# Glu, Phe and a Hydrophobic Strand: Worked Mutations on a Minibinder

The target is an IrrE N-terminal-like domain-containing protein from Clostridium.

Target sequence: MNKYEKLISEAQKQRIEVIEINLGTDKPCGKCIDNMIFINSRINIKDKYCILAEELGHYHLTVGNITNQSKIENRKQECIARRWSNRKLVRILDIIRAHEAGTRNRYELAEFIGVSESFLDECINYYKAKYGTCFTIDNYTVYFEPTLGIVKMF

Starting minibinder sequence: MPDEEEFRREVLELLRSSGEGEREAVLLIERPEGDLLLYFRLRPDGTLEAAKVPPERFEEYRRRVRERR

A model of the two together, with the target as the first chain:
Amino acid sequence: MNKYEKLISEAQKQRIEVIEINLGTDKPCGKCIDNMIFINSRINIKDKYCILAEELGHYHLTVGNITNQSKIENRKQECIARRWSNRKLVRILDIIRAHEAGTRNRYELAEFIGVSESFLDECINYYKAKYGTCFTIDNYTVYFEPTLGIVKMF
Amino acid sequence: MPDEEEFRREVLELLRSSGEGEREAVLLIERPEGDLLLYFRLRPDGTLEAAKVPPERFEEYRRRVRERR
Repeated sequence: MNKYEKLISEAQKQRIEVIEINLGTDKPCGKCIDNMIFINSRINIKDKYCILAEELGHYHLTVGNITNQSKIENRKQECIARRWSNRKLVRILDIIRAHEAGTRNRYELAEFIGVSESFLDECINYYKAKYGTCFTIDNYTVYFEPTLGIVKMF
Repeated sequence: MPDEEEFRREVLELLRSSGEGEREAVLLIERPEGDLLLYFRLRPDGTLEAAKVPPERFEEYRRRVRERR
């Protein structure tokens, strides 16, 4: 089962139905309506994977906040859902694993993790905003600037 | 990144092409695991609704959409 199919299975366990629909466009698009997530069927599997995660973020944000009655602007809600998808699909440990597998650049890293390069860039920027210039876990330090770097300490 | 406005725009085109007043449409999706009939409706407040239609009501919904020219 590829990563996209696995994420669909996770959604189904939460009673969220994922529906691929041909919208007549090649542009990445999707939307969560109630417990259904619609995804443009014409886009590649990496884009489908990223859009599904983002729409799952929208679903969880909406369900989780209904009782709070808080007023959240559409852009803020989309930003929060995008951050959720960034954390869901690309964890710091996943970056470390990709480096240990011998990836040499951003393209290879994105290919190993199974996301688009632009999505990976968003994730790196999210982690840079959250942790600053670097983050240390176990014997690894991950540097988010000036470019993504990983230092392993023995 | 999903473009929910792009999704909305494309569904509005479907509504315009298949129904009276650009307010509702049915869409049949053929799948190996079984056909899926979707009903879309644009509420007066601009909210986009979607629902699955049971197979036994398929002709009822198609007739309803066709008759509203």

Every structure and every outcome below is computed, and no experiment stands behind any of them.

## Glu4 to Leu, Leu36 to Val, Leu38 to Val

What happens when the first helix loses a charge and the second strand gets two smaller side chains? In the starting design, Glu4 forms a salt bridge with the target's Lys31 and touches His58, though the target's like-charged Glu55 is close by. Leu36 lies against the target's Ile19, and Leu38 against Ile19 and Phe38.

The design is far less likely to bind, by the model, so the starting design remains the parent. No reliable position is predicted for the new side chains. Leu4 cannot pair with Lys31, which may contribute, but three mutations came together and the blame cannot be divided.

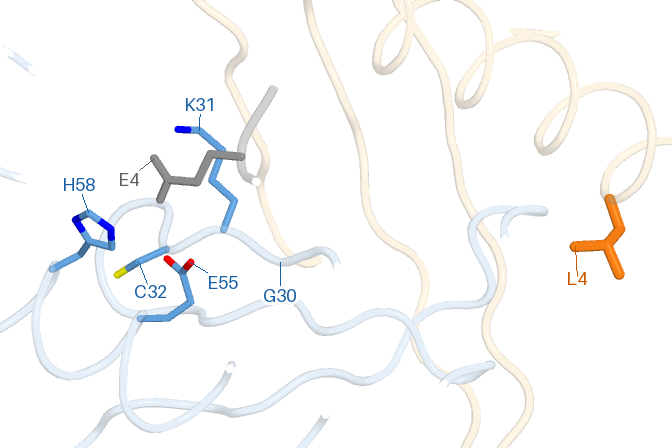
Glu4 to Leu, laid onto the earlier design's pose, near the target's Gly30, Lys31, Cys32, Glu55 and His58; old side chain gray, new one orange, target residues blue. The close-ups each come from a single predicted structure, whose polar contacts are dashed; the description keeps to bonds found in a majority of the models.

## Glu4 to Ser, Phe7 to Trp, Arg31 to Lys

Can a small polar residue stand in for Glu4 while a larger aromatic replaces Phe7? Glu4 has the salt bridge just described. Phe7, also on the first helix, sits among the target's Leu23, Gly30, Lys31 and Phe38. Arg31, in a loop, only grazes the target's Glu17.

This design is predicted to bind worse than the parent, and none of its mutations is kept. The model places none of the three new residues with confidence. Ser4 has no charge to offer Lys31, a plausible part of the loss, but the effect of Trp7 or Lys31 on the binder cannot be separated from it.

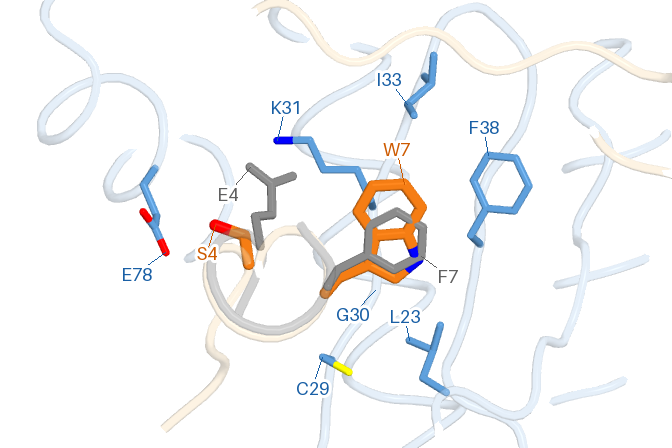
Phe7 to Trp and Glu4 to Ser, with the target's Leu23, Cys29, Gly30, Lys31, Ile33, Phe38 and Glu78.

## Glu10 to Ala

Glu10 is further along the first helix, against the target's Leu23 and Thr25. What does trimming it to a small, uncharged residue do?

By the model, the design is far more likely to bind. It becomes the new parent, carrying Ala10. Ala10 still touches Leu23 but no longer Thr25. Elsewhere, Met1 reaches the target's His58 and Glu6 gains a hydrogen bond to Thr25, while Leu27 loses its contact with Ile21. A likely reason is that a charged side chain gained little beside the hydrophobic Leu23.

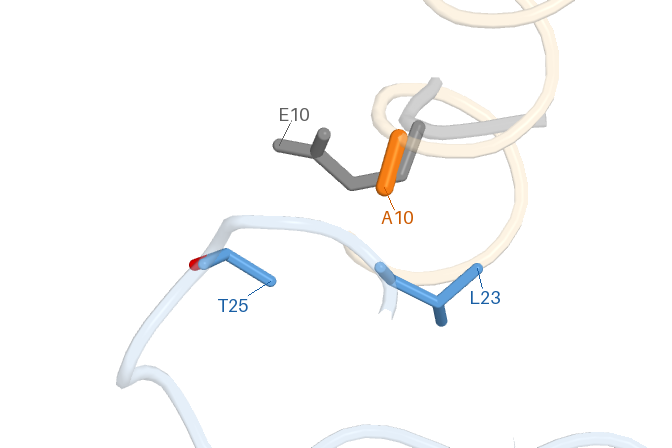
Glu10 to Ala, with the target's Leu23 and Thr25.

## Leu38 to Trp

Leu38, on the second strand, touches the target's Ile19 and Phe38. Does a much larger aromatic side chain suit the same place?

The prediction is worse binding, and the parent stands. The binder settles in a different pose, in which Trp38 has no steady contact with the target. Both residues are hydrophobic, so size is the likelier problem: the indole may be too bulky for this strand to keep its place.

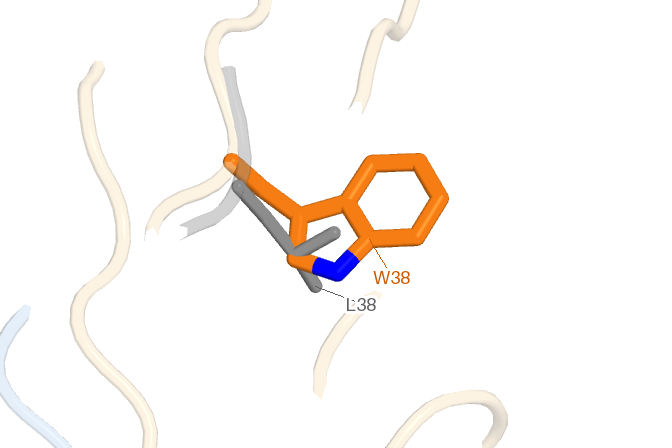
Leu38 to Trp, with the old binder laid onto the new pose; no target residue is close enough to be drawn.

## Phe7 to Asn, Phe40 to Met, Lys52 to Tyr

Here three contact residues change at once. Phe7 touches the target's Leu23, Gly30, Lys31 and Phe38. Phe40, on the second strand, lies against Ile21 and Phe38. Lys52, on the third strand, forms a salt bridge with Glu17 and also meets Met36. How much can the interface absorb?

Far worse binding is predicted, and the parent is unchanged. The model finds no dependable placement for any of the new side chains. Asn7 puts a polar group where an aromatic ring had been, and Tyr52 cannot form the salt bridge with Glu17. Either could hurt, as could Met40, and this design does not tell them apart.

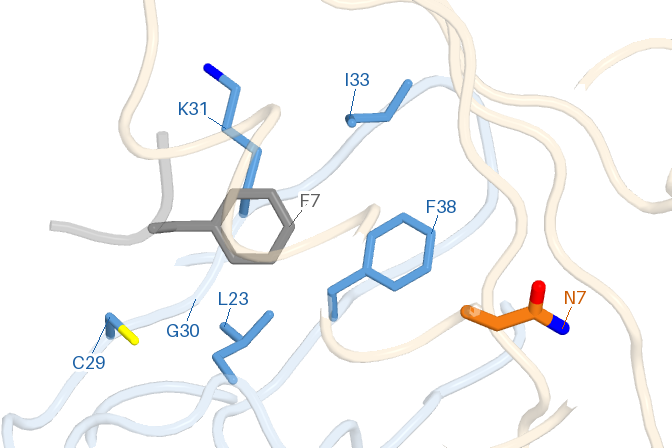
Phe7 to Asn, laid onto the earlier design's pose, with the target's Leu23, Cys29, Gly30, Lys31, Ile33 and Phe38.

## Val11 to Asp

Val11 follows Ala10 on the first helix and makes only slight contact with the target's Leu23. Does a residue so lightly engaged tolerate a negative charge?

It does not, by the model: the design is far less likely to bind, and Val11 stays. The predicted pose changes, leaving Asp11 without steady contact. The loss is large for so small a contact, but a charge is poorly suited to a position beside a hydrophobic residue such as Leu23.

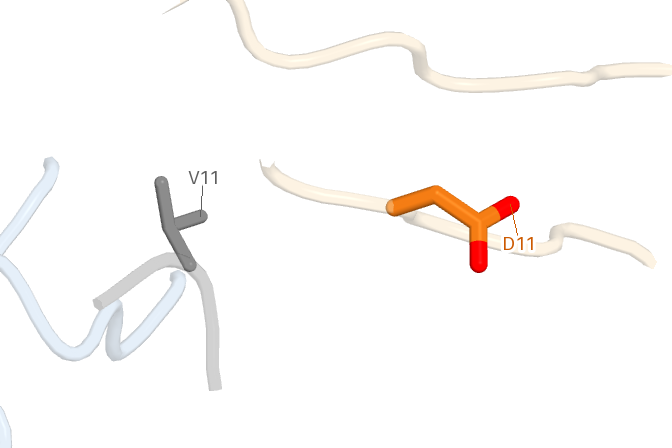
Val11 to Asp, with the old binder laid onto the new pose; no target residue is close enough to be drawn.

## Glu20 to Leu

Glu20 sits in a loop with no steady contact with the target. Can exchanging it for a hydrophobic residue matter at all?

The design is predicted to bind better, and Leu20 joins Ala10 in the new parent. Leu20 itself still touches nothing steadily. Other contacts shift: Met1 makes a hydrogen bond through its backbone to the target's Glu78 but leaves His58, Leu27 regains Ile21, and Lys52 leaves Met36. These contacts do not explain how Leu20 helps.

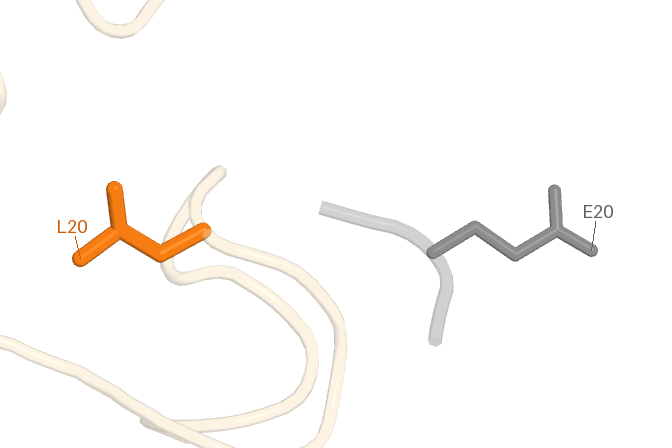
Glu20 to Leu, with the old binder laid onto the new pose; no target residue is close enough to be drawn.

## Ile29 to Val, Leu38 to Val, Leu48 to Ile

What if three strand residues are exchanged for other aliphatic ones? Ile29, on the first strand, touches the target's Ile21. Leu38 touches Ile19 and Phe38. Leu48, on the third strand, just reaches Ile33.

Better binding is predicted, and all three mutations pass into the new parent alongside Ala10 and Leu20. Val29 now meets both Ile19 and Ile21, Val38 meets Ile21 and Phe38, and Ile48 still only brushes Ile33. Met1 returns to His58, Phe7 adds Ile33, and Leu14 reaches Leu23. The side chains all stay hydrophobic, which fits this surface, but the gain belongs to the set rather than to any one of them.

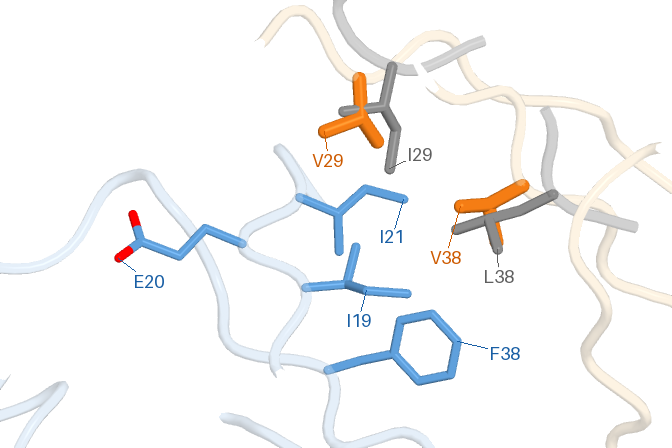
Leu38 to Val and Ile29 to Val, with the target's Ile19, Glu20, Ile21 and Phe38.

## Glu4 to Lys, Phe40 to Lys, Lys52 to Met

How does the interface respond when charge is rearranged? Glu4 pairs with the target's Lys31 while sitting near Glu55. Phe40 lies against Ile21 and Phe38, and Lys52 pairs with Glu17.

The model expects far worse binding, so the parent holds. It gives no trustworthy position for the three new residues. Lys4 would bring a positive charge towards the target's Lys31, Lys40 puts one among hydrophobic residues, and Met52 gives up the pairing with Glu17. Each is a reasonable suspect, and none is isolated.

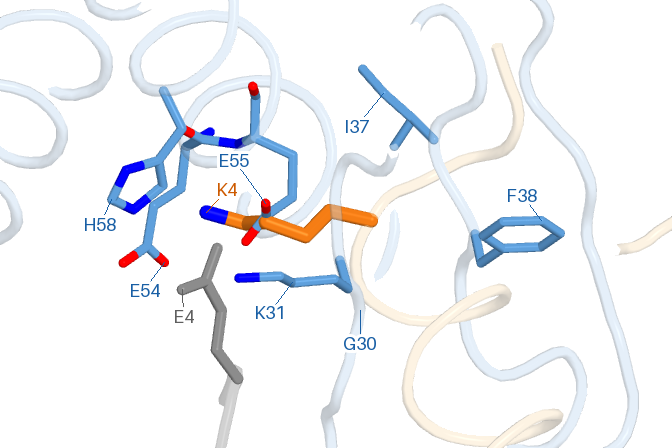
Glu4 to Lys, laid onto the earlier design's pose, with the target's Gly30, Lys31, Ile37, Phe38, Glu54, Glu55 and His58.

## Ile48 to Leu

Ile48 makes a marginal contact with the target's Ile33. Does it matter which of two equally sized aliphatic residues sits here?

Hardly, it seems: predicted binding is about the same, and the parent keeps Ile48. Leu48 makes the same light contact with Ile33, though Val38 loses Ile21. The swap preserves both size and hydrophobicity, which probably accounts for the small effect.

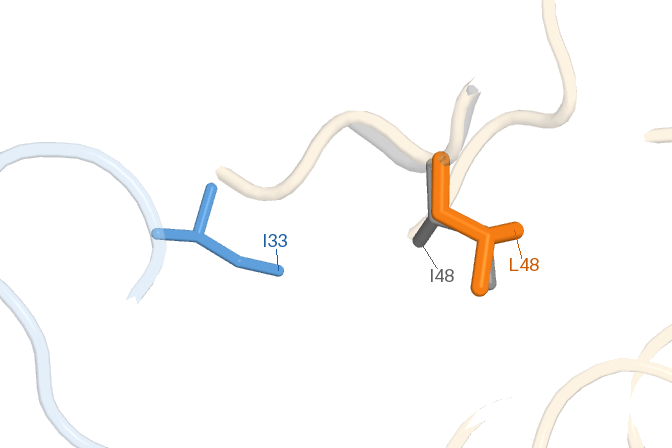
Ile48 to Leu, with the target's Ile33.

## Glu4 to Ser, Val29 to His, Phe40 to Leu

Glu4 again gives up its charge, this time with two strand changes. Val29 touches the target's Ile19 and Ile21, and Phe40 touches Ile21 and Phe38. Could a histidine find a polar partner here?

His29 does, with a hydrogen bond to the target's Glu17, yet the design is predicted to bind far worse and is set aside. Ser4 only skims Lys31 and Glu78, and Leu40 has no steady contact. Met1 also loses His58 and its backbone hydrogen bond to Glu78. The new bond evidently does not offset the rest, perhaps because Glu4's charge and Phe40's aromatic ring are both gone.

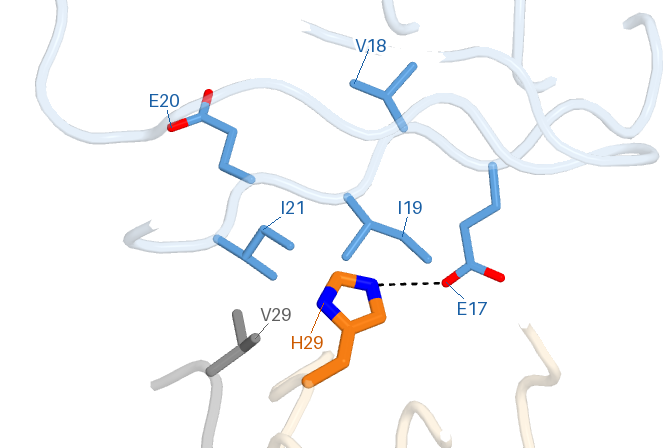
Val29 to His, with the target's Glu17, Val18, Ile19, Glu20 and Ile21.

## Glu6 to Trp

Glu6, on the first helix, has a hydrogen bond to the target's Thr25 and touches Lys27 and Cys29. What does a large aromatic do in its place?

By the model, this design is far less likely to bind, and Glu6 remains. The pose shifts, Trp6 keeps only Cys29, and Met1 loses His58 and Glu78. Trp has no negative charge to set near Lys27, and that, along with its bulk, is the likely reason.

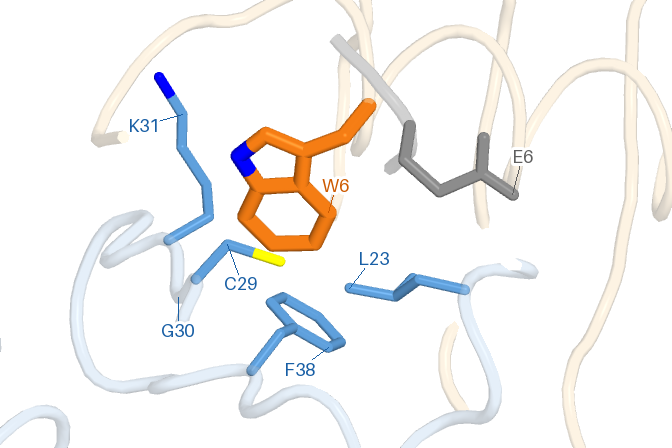
Glu6 to Trp, with the old binder laid onto the new pose, and the target's Leu23, Cys29, Gly30, Lys31 and Phe38.

## Glu6 to Asp, Phe7 to Tyr, Val11 to Thr

Are closer relatives accepted on this helix? Glu6 has the contacts just given, Phe7 sits among the target's Leu23, Gly30, Lys31, Ile33 and Phe38, and Val11 slightly touches Leu23.

Predicted binding is worse, and the parent is kept. Asp6 still touches Lys27 but loses Cys29 and the hydrogen bond to Thr25. Tyr7 gains Cys29 but loses Ile33 and Phe38, while Thr11 touches Leu23 as lightly as before. Asp's shorter side chain and Tyr's added hydroxyl may both count against the design.

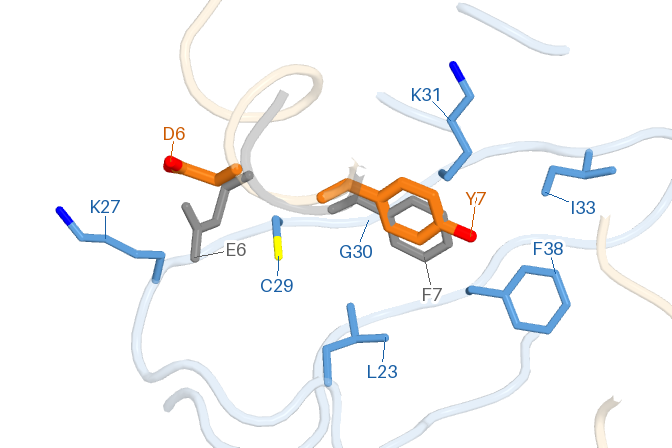
Phe7 to Tyr and Glu6 to Asp, with the target's Leu23, Lys27, Cys29, Gly30, Lys31, Ile33 and Phe38.

## Leu27 to Asn

Leu27, on the first strand, rests against the target's Ile21. Must this residue be hydrophobic?

Apparently not: the model rates the design about the same as the parent, which stays in place. Asn27 still touches Ile21, although Val29 loses Ile19. The side chain at 27 probably contributes little to the predicted binding.

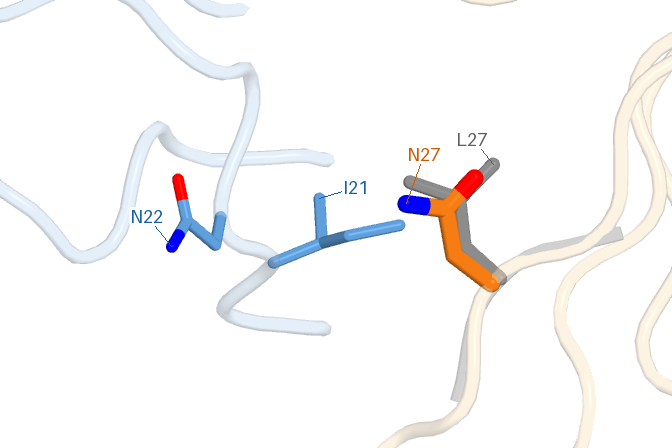
Leu27 to Asn, with the target's Ile21 and Asn22.

## Glu6 to Leu, Val38 to Tyr, Ala51 to Trp

What if three positions all become larger or more hydrophobic? Glu6 holds Thr25, Lys27 and Cys29 of the target, Val38 touches Ile21 and Phe38, and Ala51, on the third strand, barely meets Met36.

The result is far worse predicted binding, and nothing is carried forward. No new side chain is placed reliably. Leu6 lacks the charge that suits Lys27, and the two aromatics add bulk to the strands, but their shares remain unknown.

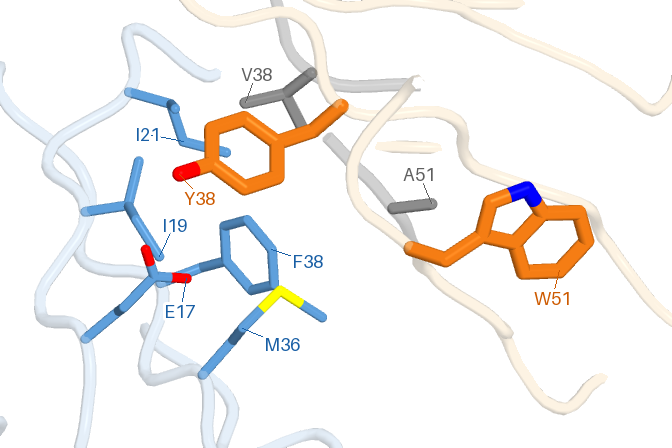
Val38 to Tyr and Ala51 to Trp, with the target's Glu17, Ile19, Ile21, Met36 and Phe38.

## Leu27 to Met

Leu27 still rests on the target's Ile21. Does a flexible hydrophobic side chain do any more there?

There is no real change in predicted binding, and Leu27 stays. Met27 touches Ile21 just as Leu27 does, consistent with a position where the choice of side chain matters little.

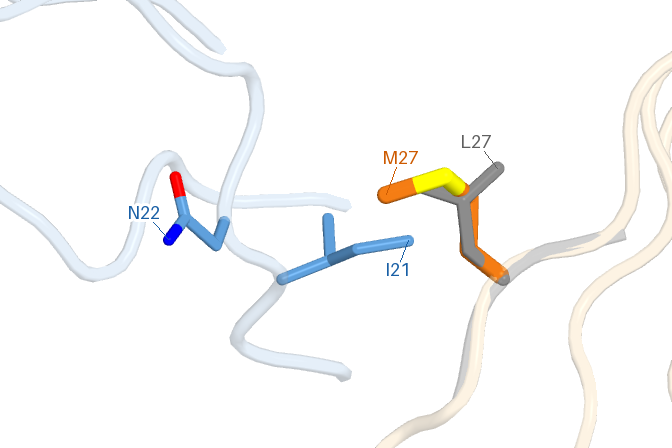
Leu27 to Met, with the target's Ile21 and Asn22.

## Glu6 to Asp, Phe7 to Tyr, Ala10 to Gly

The Asp6 and Tyr7 pair returns, now with Gly at position 10, where Ala10 lightly touches the target's Leu23 and Thr25. Does the new company alter the result?

The design is predicted to bind worse, and the parent survives. Asp6 keeps Lys27 and Cys29 but again lacks the hydrogen bond to Thr25. Tyr7 loses Ile33, and Gly10 loses Thr25. Glu4 no longer packs against Lys31, and Met1 leaves His58. The shorter acid at 6 is a plausible contributor, though not an isolated one.

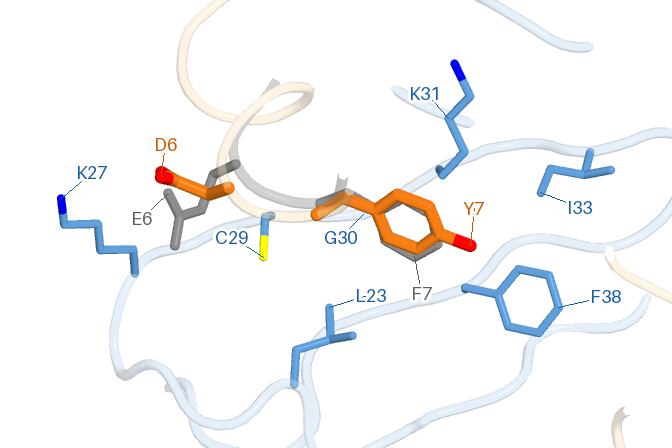
Phe7 to Tyr and Glu6 to Asp, with the target's Leu23, Lys27, Cys29, Gly30, Lys31, Ile33 and Phe38.

## Asp3 to Glu, Glu4 to Leu, Val38 to Ala

Asp3, at the start of the first helix, touches the target's Ile51 near the like-charged Glu54. Glu4 pairs with Lys31, and Val38 meets Ile21 and Phe38. What follows from lengthening the first, neutralizing the second and shrinking the third?

Worse binding is predicted, and the parent is retained. Glu3 has no steady contact, Leu4 moves to Glu78, and Ala38 only grazes its former partners. Losing the charge pairing with Lys31 and some hydrophobic surface at 38 may both matter.

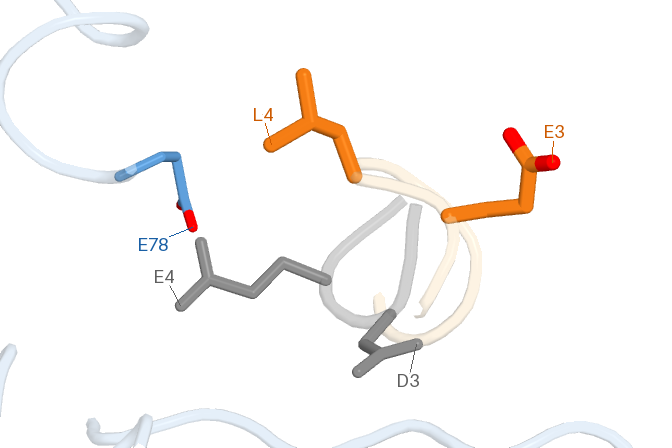
Asp3 to Glu and Glu4 to Leu, with the old binder laid onto the new pose, and the target's Glu78.

## Leu36 to Val

Leu36 touches the target's Ile19 from the second strand. Does it need its full length?

The model sees about the same binding, so Leu36 stays in the parent. Val36 loses its steady contact, but Lys52 now touches Ile19, which may compensate.

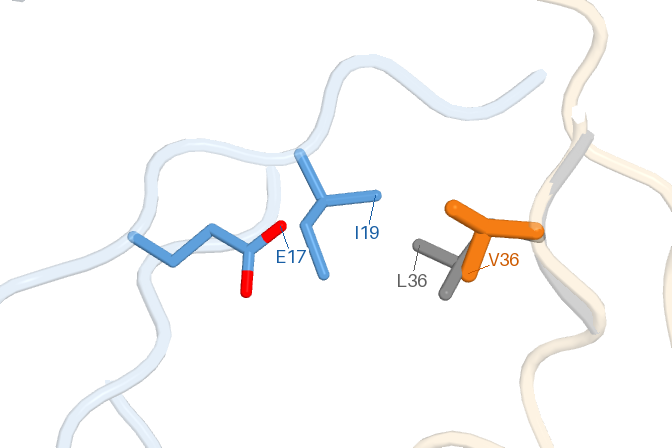
Leu36 to Val, with the target's Glu17 and Ile19.

## The final design

The best design carries Glu10 to Ala, Glu20 to Leu, Ile29 to Val, Leu38 to Val and Leu48 to Ile. It is predicted to bind far better than the starting design.

Final sequence: MPDEEEFRRAVLELLRSSGLGEREAVLLVERPEGDLLVYFRLRPDGTIEAAKVPPERFEEYRRRVRERR

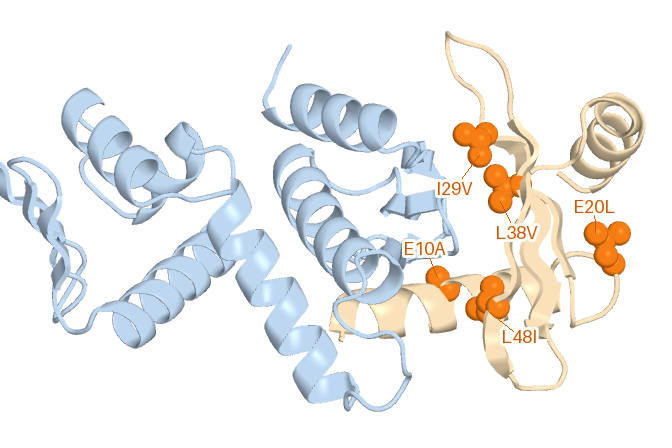
The whole final complex, target pale blue and binder pale orange, with the side chains that differ from the start as orange spheres.

## What this target wants from a binder

The predictions favor a first helix that combines acids with an aromatic. Glu4 faces the target's Lys31, and every design that replaces it is predicted to do worse, though always alongside other mutations. Glu6 suits Thr25 and Lys27; Trp alone is strongly disfavored there, and Asp and Leu fare poorly in combinations. Phe7 fits the pocket around Leu23, Ile33 and Phe38 better than the designs carrying Trp, Asn or Tyr, again without isolation. Near Leu23, a small Ala at 10 is favored over Glu, and a charge at 11 is best avoided.

On the strands, the target's Ile19, Ile21 and Phe38 call for modest hydrophobic side chains. Val at 38 belongs to the best design, while Trp there is disfavored. Phe40 and Lys52, the latter paired with Glu17, look worth keeping, but their replacements were only tested in groups. Positions 27, 36 and 48 are tolerant of the single changes tried. Leu20 helps in the predictions for reasons the contacts do not show.